# Side-chain replacements in a nanobody against a DUF2288 domain-containing protein

The target was a DUF2288 domain-containing protein.

Target sequence: MGNIHEQLLEELAEVEWSDLIPHAQRDALIVVSDSLNLIEVAEAIAGDRVAQVQNWIGEKLLEKPTQEQLSDWNSHPDNLFNTLIVQPFVLIQAVV

Starting nanobody, numbered sequentially along the chain: ELQLVESGGGLVQAGGSLTVSCAASGDISNALYTGWSRQAPGKERELVAEIWLDGLLNYADTVKGRFTISRDNAKNTLYLQMNSLKPEDTAMYYCAATVEVNPRYSERHWGQGTQVTVSG

In silico complex, binder last:
Amino acid sequence: MGNIHEQLLEELAEVEWSDLIPHAQRDALIVVSDSLNLIEVAEAIAGDRVAQVQNWIGEKLLEKPTQEQLSDWNSHPDNLFNTLIVQPFVLIQAVV
Amino acid sequence: ELQLVESGGGLVQAGGSLTVSCAASGDISNALYTGWSRQAPGKERELVAEIWLDGLLNYADTVKGRFTISRDNAKNTLYLQMNSLKPEDTAMYYCAATVEVNPRYSERHWGQGTQVTVSG
């Protein structure tokens, strides 16, 4: 295991909403659009690829959860998310 | 406790420009988020612009291209430059910062707000 991509693949986890609530409470969640690959987003953030990450933010492909999303997820605590931690953020992408 | 104090609001003509400032009582350079939200009468507070970490910028679609957020870390001051102002930009503008207290807890701090009124 010599590179960040392989490390992130090992760390990728499918997590229930109920286990993500602490990260929501510290305002650390970033919702990743289903049009993006979660590993690639994590690599870009970890690798400080500012221009690429900035473009995704500008296109609303990376966003903080809305109040509507949080309310919905709190009502369905068994909802599953693909999850990667890239401190200080926790990246989540809903499992379809 | 971190305190945020906004200033620079006022009355401005449509099409005009205005800069609002937010002075922080402590270091905000490592905040998860620093930014501006606004609330017009009878509406919910909405995000206007936000800096993630030390340089990633997030703008509401309604202000993109017209507003610029920046932070001067040496002065612990956050700015919002507002150009091409419209009557619908009329609102109370609030400064906010989310600061990690420890690995399991962050605190969100709000200022008292500064009124921006766009006439015409």
């Amino acid at each position: 295991m010599g590179n960040i991509h392989e490390q992130l693949l090992e760390e990728l986890a499918e997590v229930e909403w109920s286990d993500l609530i602490p990260h929501a409470q510290r305002d650390a969640l970033i919702v990743v659009s289903d049009s993006l690959n979660l590993i690639e987003v994590a690599e870009a953030i970890a690798g400080d690829r500012v221009a690429q990450v900035q473009n995704w933010i500008g296109e609303k492909l990376l966003e903080k959860p809305t109040q509507e999303q949080l309310s919905d997820w709190n009502s369905h605590p068994d909802n599953l998310f693909n999850t990667l931690i890239v401190q200080p953020f926790v990246l989540i992408q809903a499992v379809v | 406790e971190l305190q945020l104090v906004e200033s620079g609001g006022g009355l401005v003509q449509a099409g005009g420009s205005l800069t609002v400032s937010c002075a922080a009582s402590g270091d905000i350079s490592n905040a998860l988020y620093t930014g501006w939200s606004r609330q017009a009468p009878g509406k919910e507070r909405e995000l206007v612009a936000e800096i993630w970490l030390d340089g990633l910028l997030n703008y509401a679609d309604t202000v993109k291209g017209r507003f610029t957020i920046s932070r001067d870390n040496a002065k612990n001051t956050l700015y919002l430059q507002m150009n091409s102002l419209k009557p619908e930009d009329t609102a109370m503008y609030y400064c906010a910062a989310t600061v990690e207290v420890n690995p399991r807890y962050s605190e969100r701090h709000w200022g008292q707000g500064t009124q921006v009124t766009v006439s015409g």

All structures and binding effects described here were computed rather than measured.

## Round 1

Replacing the binder's tryptophan 52 with phenylalanine, proline 103 with tryptophan and serine 106 with leucine was a large step backward in predicted binding. Trp52, in CDR2, had rested against target Ile30, Ile57, Glu63 and Phe89. In CDR3, Ser106 had hydrogen-bonded to the backbone of target Arg26, which Pro103 only grazed. The variant could not be placed reliably, so the smaller ring and missing hydroxyl remained only possible causes.

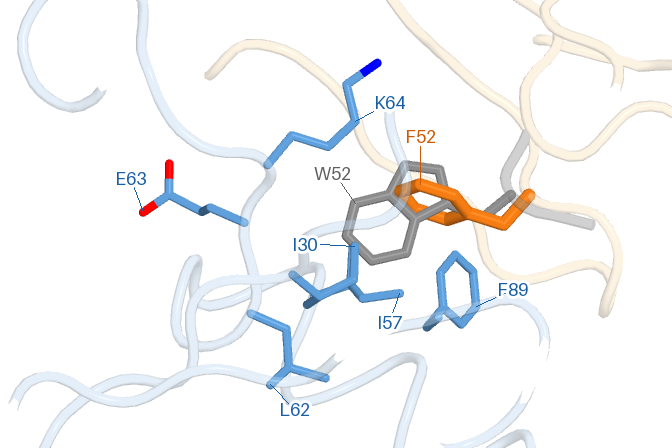
Tryptophan 52 to phenylalanine, overlaid on the earlier pose near target Ile30, Ile57 and Phe89, with the old side chain gray, the new one orange and target residues blue. Only one of the repeated predictions is pictured each time, with dashes for its possible hydrogen bonds; some don't hold up in repeat predictions, and the text doesn't count them.

## Round 2

For glycine 55 to serine, arginine 104 to glycine and tyrosine 105 to threonine, the prediction was better binding, and all were carried forward. Ser55 brushed target Val50 as well as Gln54, Gly104 stayed marginally in touch with target Arg26, and Thr105 had no lasting contact. Binder Tyr33 lost its hydrogen bond to the backbone of target Asp27. These contacts did not explain the gain, although removing a positive charge near Arg26 may have helped.

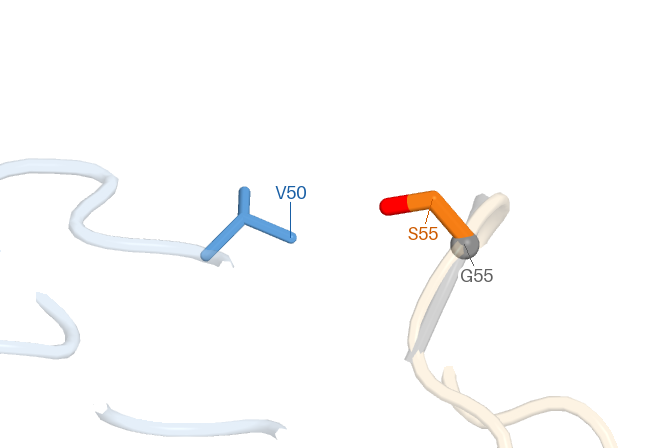
Glycine 55 to serine, beside target Val50.

## Round 3

The variant combining tryptophan 52 to valine and threonine 98 to valine was expected to lose much affinity relative to the best design so far. No dependable complex emerged. Valine probably could not cover the surface that Trp52 had spanned across target Ile30, Ile57, Glu63 and Lys64, and it lacked the hydroxyl of Thr98, which had hydrogen-bonded to target Asp27.

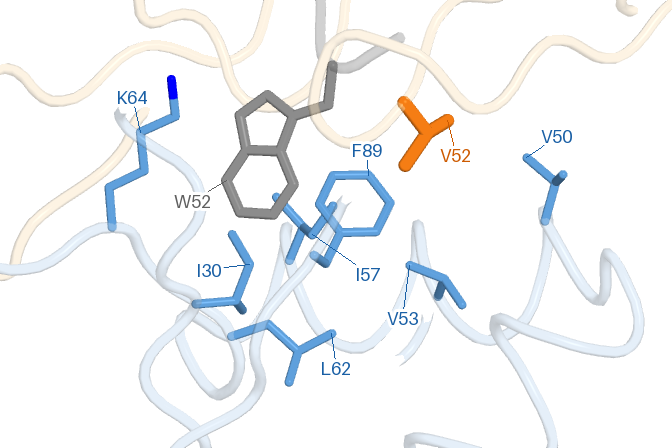
Tryptophan 52 to valine, among target Ile30, Ile57, Lys64 and Phe89.

## Round 4

With glutamate 50 to arginine and glycine 104 to isoleucine applied, modelled binding was greatly reduced. Binder Glu50 had formed a salt bridge with target Lys64, whereas Gly104 had only skimmed target Arg26. The variant's placement was uncertain, but the charge reversal plausibly turned attraction into repulsion.

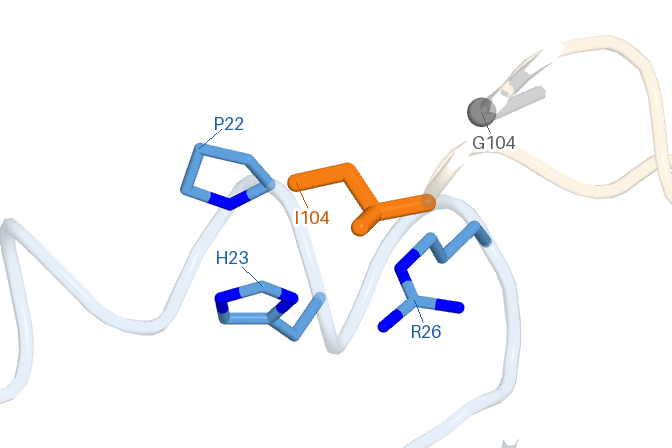
Glycine 104 to isoleucine, overlaid on the earlier pose near target Pro22, His23 and Arg26.

## Round 5

Leucine 56 to lysine with leucine 57 to threonine was predicted to be strongly unfavorable for binding. Leu56 had lain against Val53, Gln54 and Ile57 on a target helix, while the backbone of binder Leu57 hydrogen-bonded to Gln54. No convincing arrangement was found, perhaps because this largely nonpolar patch accommodated a charge poorly.

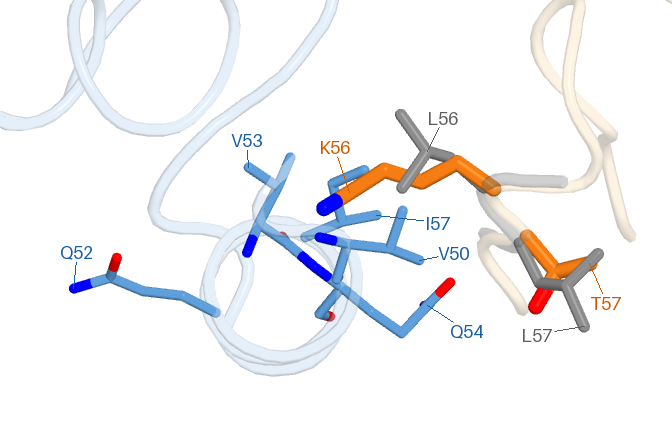
Leucine 56 to lysine and leucine 57 to threonine, overlaid on the earlier pose near target Val53, Gln54 and Ile57.

## Round 6

In terms of computed binding, glutamate 50 to tyrosine, glycine 104 to glutamate and serine 106 to glutamine together marked a large setback. The replacements removed the charge that paired with target Lys64 and altered the binder beside target Arg26, where Ser106 had donated or accepted a hydrogen bond. Without a trustworthy structure their effects were unclear, though the loss of Glu50 was shared with round 4.

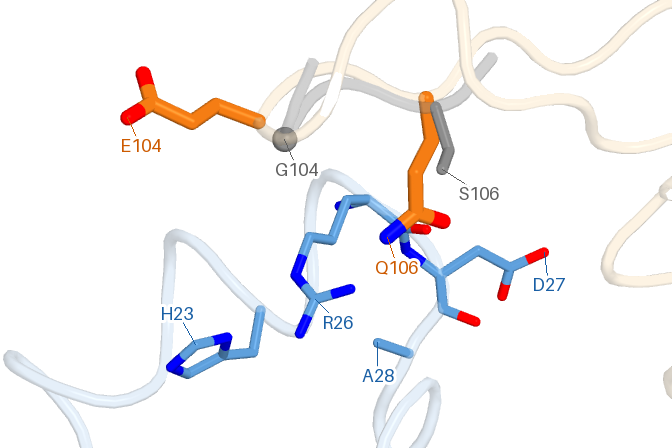
Serine 106 to glutamine and glycine 104 to glutamate, overlaid on the earlier pose near target His23, Arg26 and Asp27.

## Round 7

The variant with leucine 32 to isoleucine, tyrosine 33 to asparagine and arginine 108 to phenylalanine was predicted to bind worse. In CDR1, Ile32 kept contact with target Ala28 and Pro88 and added Asp27. Asn33 hydrogen-bonded to Asp27 but gave up the tyrosine's packing against target Lys64 and Phe89. Phe108 lost the arginine's salt bridge to Asp27, and the bridge from binder Glu50 also disappeared. A new one between binder Asp61 and target Lys60 apparently did not compensate.

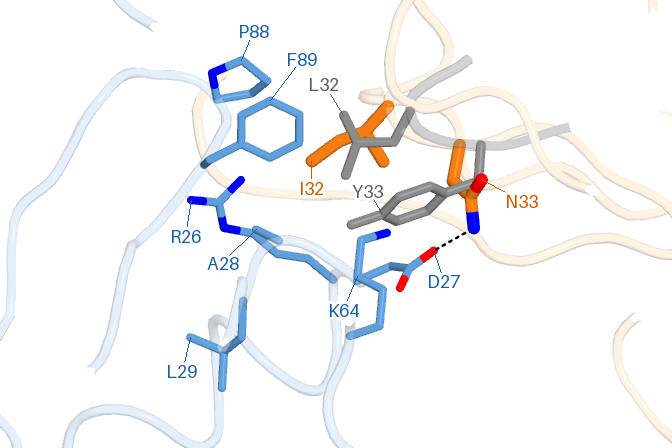
Leucine 32 to isoleucine and tyrosine 33 to asparagine, near target Asp27, Lys64, Pro88 and Phe89.

## Round 8

Leucine 53 to glycine, leucine 56 to lysine and leucine 57 to threonine were together expected to cost much affinity. This repeated round 5 while also removing a side chain that had leaned on target Pro88 and Phe89. The complex was again poorly defined, and the glycine's own effect could not be judged.

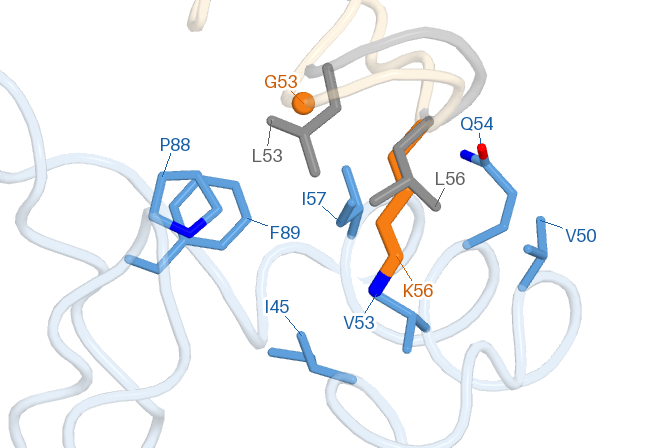
Leucine 56 to lysine and leucine 53 to glycine, overlaid on the earlier pose near target Val53, Ile57, Pro88 and Phe89.

## Round 9

With leucine 56 to glycine applied alone, predicted binding was reduced. Packing against target Val53, Gln54 and Ile57 dwindled to glancing contact with the latter two. Binder Leu57 now leaned on Gln54 without hydrogen-bonding to it, and binder Asn58 and Tyr59 lost their hydrogen bonds to target Lys60, although Tyr33 regained its bond to target Asp27. A hydrophobic side chain at position 56 thus appeared to seat CDR2 against the helix.

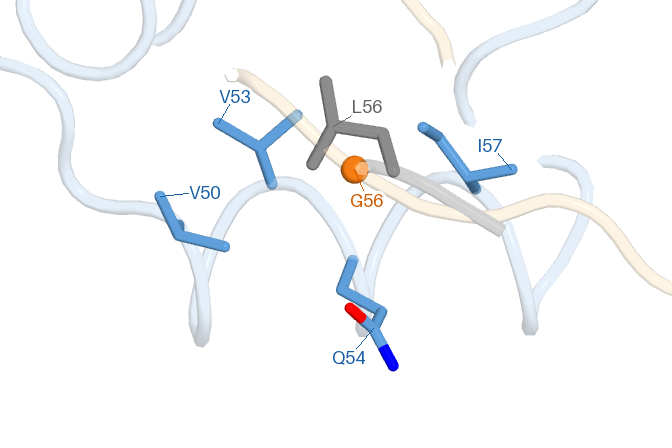
Leucine 56 to glycine, facing target Val50, Val53, Gln54 and Ile57.

## Round 10

Tyrosine 33 to tryptophan was favorable for modelled binding and was retained. Trp33 preserved the packing against target Lys64 and Phe89, reached Ile30, and hydrogen-bonded to the backbone of Asp27, against which the tyrosine had only rested. Elsewhere, binder Leu56 gained contact with target Val50, and binder Trp52 lost contact with target Lys64. The larger indole probably filled this site more completely while still offering a hydrogen-bond donor.

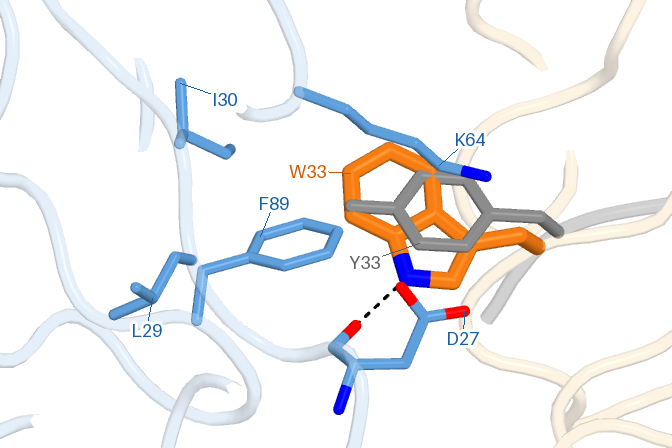
Tyrosine 33 to tryptophan, among target Asp27, Ile30, Lys64 and Phe89.

## Round 11

In terms of predicted binding, leucine 57 to serine was a step backward from the best design so far. Both residues made the same backbone hydrogen bond to target Gln54, so the contacts offered no explanation. Leucine may have supported the local shape of CDR2.

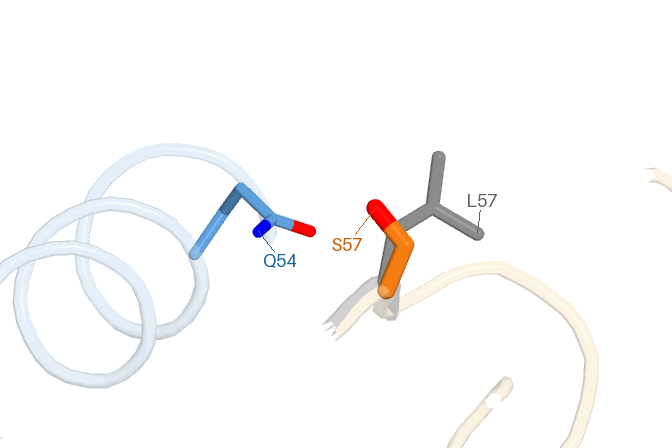
Leucine 57 to serine, beside target Gln54.

## Round 12

For leucine 56 to phenylalanine, asparagine 58 to glutamate and serine 106 to alanine, the prediction was far worse binding. Phe56 kept target Val50 and Val53 and reached Ile45, leaving Gln54 and Ile57. Glu58 still touched target Ile57, but neither it nor binder Tyr59 now hydrogen-bonded to target Lys60, and the added charge produced no salt bridge. Ala106 lost the bond to target Arg26, while binder Trp33 left target Ile30. No single replacement could be held responsible.

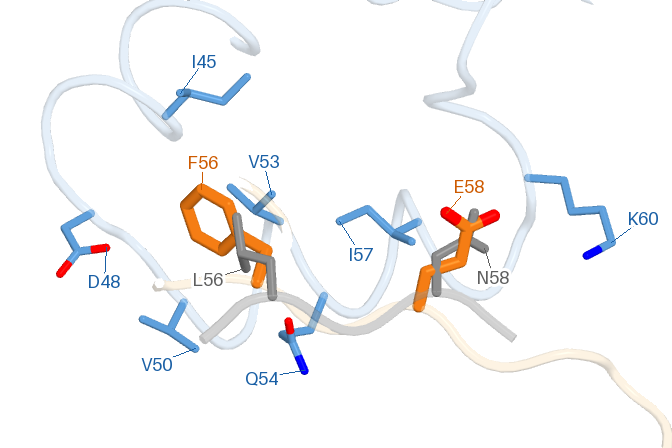
Leucine 56 to phenylalanine and asparagine 58 to glutamate, near target Ile45, Val50, Ile57 and Lys60.

## Round 13

The variant pairing leucine 53 to glycine with leucine 56 to phenylalanine was expected to gain affinity, and it became the best design so far. Gly53 surrendered the packing against target Pro88 and Phe89, while Phe56 settled against target Ile45, Asp48, Val50 and Val53. New hydrogen bonds joined binder Ser55 to target Asp48 and binder Trp33 to target Asp27, as those from Asn58 and Tyr59 to target Lys60 lapsed. Each replacement had earlier appeared in a much poorer variant, so context evidently mattered. Glycine may have let the loop adjust around the ring.

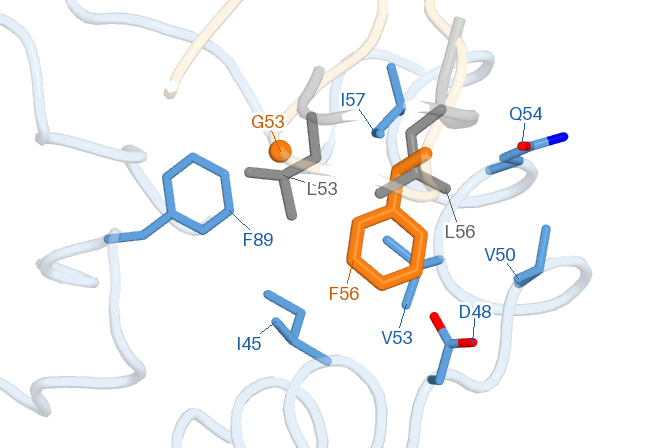
Leucine 56 to phenylalanine and leucine 53 to glycine, near target Ile45, Asp48, Val50, Val53 and Phe89.

## Round 14

With threonine 34 to valine, leucine 57 to isoleucine and valine 99 to tyrosine applied, computed binding fell sharply. Of the original residues, only Leu57 had consistently touched the target, at Gln54. The variant had no well-defined binding mode, and the contacts left the cause open. Changes at positions 34 and 99 might have disturbed the nanobody's own packing.

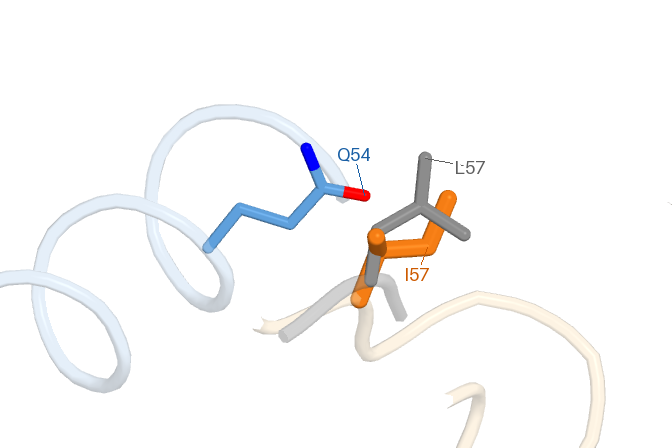
Leucine 57 to isoleucine, overlaid on the earlier pose beside target Gln54.

## Round 15

Leucine 57 to isoleucine with serine 106 to alanine was roughly neutral for predicted binding and was not adopted. Ile57 kept the backbone bond to target Gln54 without the packing, whereas Ala106 kept the packing against target Arg26 without the bond. Binder Leu32 left target Ala28 and Pro88, and Trp33 lost its bond to the backbone of target Asp27. New contacts may have offset this: binder Trp52 met target Lys64 and Phe89, and binder Phe56 met target Ile57.

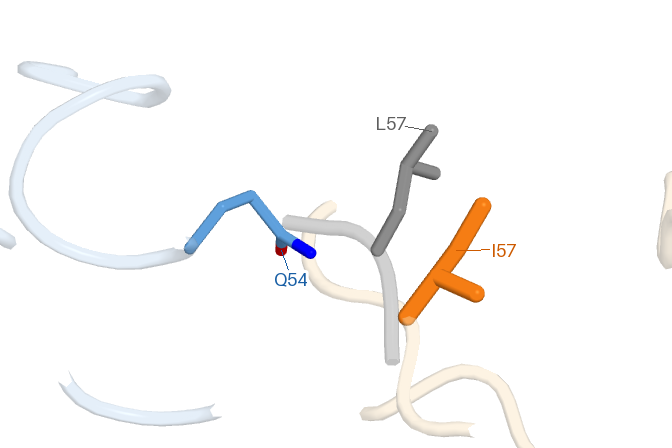
Leucine 57 to isoleucine, next to target Gln54.

## Round 16

In terms of modelled binding, leucine 57 to isoleucine with proline 103 to leucine was a large step backward. Ile57 behaved as in round 15, and position 103 had no persistent target contact before or after, but binder Trp33 lost its packing against target Ile30. Proline may have stabilized CDR3, although no variant tested its removal alone.

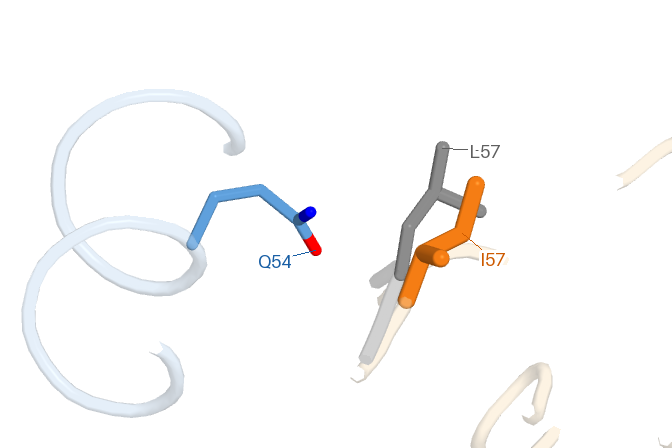
Leucine 57 to isoleucine, shown with target Gln54.

## The final design and the target's preferences

The best design overall came from round 13 and was predicted to bind far better than the starting nanobody. It carried Trp33, Gly53, Ser55, Phe56, Gly104 and Thr105.

Final sequence: ELQLVESGGGLVQAGGSLTVSCAASGDISNALWTGWSRQAPGKERELVAEIWGDSFLNYADTVKGRFTISRDNAKNTLYLQMNSLKPEDTAMYYCAATVEVNPGTSERHWGQGTQVTVSG

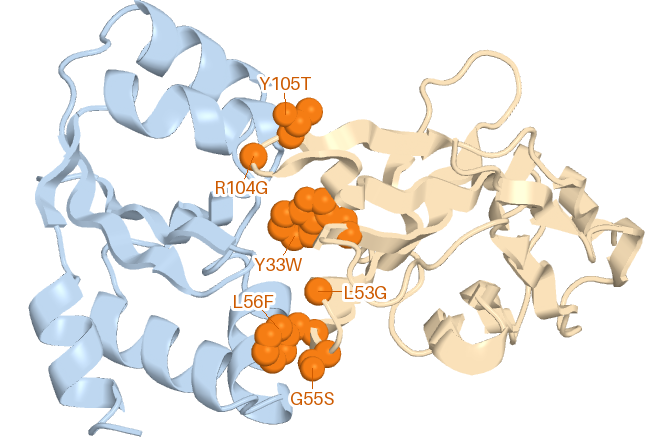
The final complex, with the target pale blue, the binder pale orange and side chains that differ from the start as orange spheres.

The predictions favored an interface carried by large aromatic side chains at binder positions 33 and 52. Trp33 covered target Ile30, Lys64 and Phe89 while hydrogen-bonding to Asp27, and Trp52 lay across target Ile30, Ile57, Leu62 and Glu63. Position 56 called for hydrophobic bulk against target Val50 and Val53, best supplied by phenylalanine in combination with Gly53. Around this core, the favored design paired an acidic Glu50 with target Lys64 and placed small polar serines at 55 and 106 against target Asp48 and Arg26, though the bond from Ser106 appeared dispensable.

The predictions argued directly against glycine at binder position 56 and serine at 57. On the less specific evidence of combined replacements, they also discouraged shrinking residues 33 or 52, removing the negative charge at 50, placing lysine at 56 and replacing Pro103.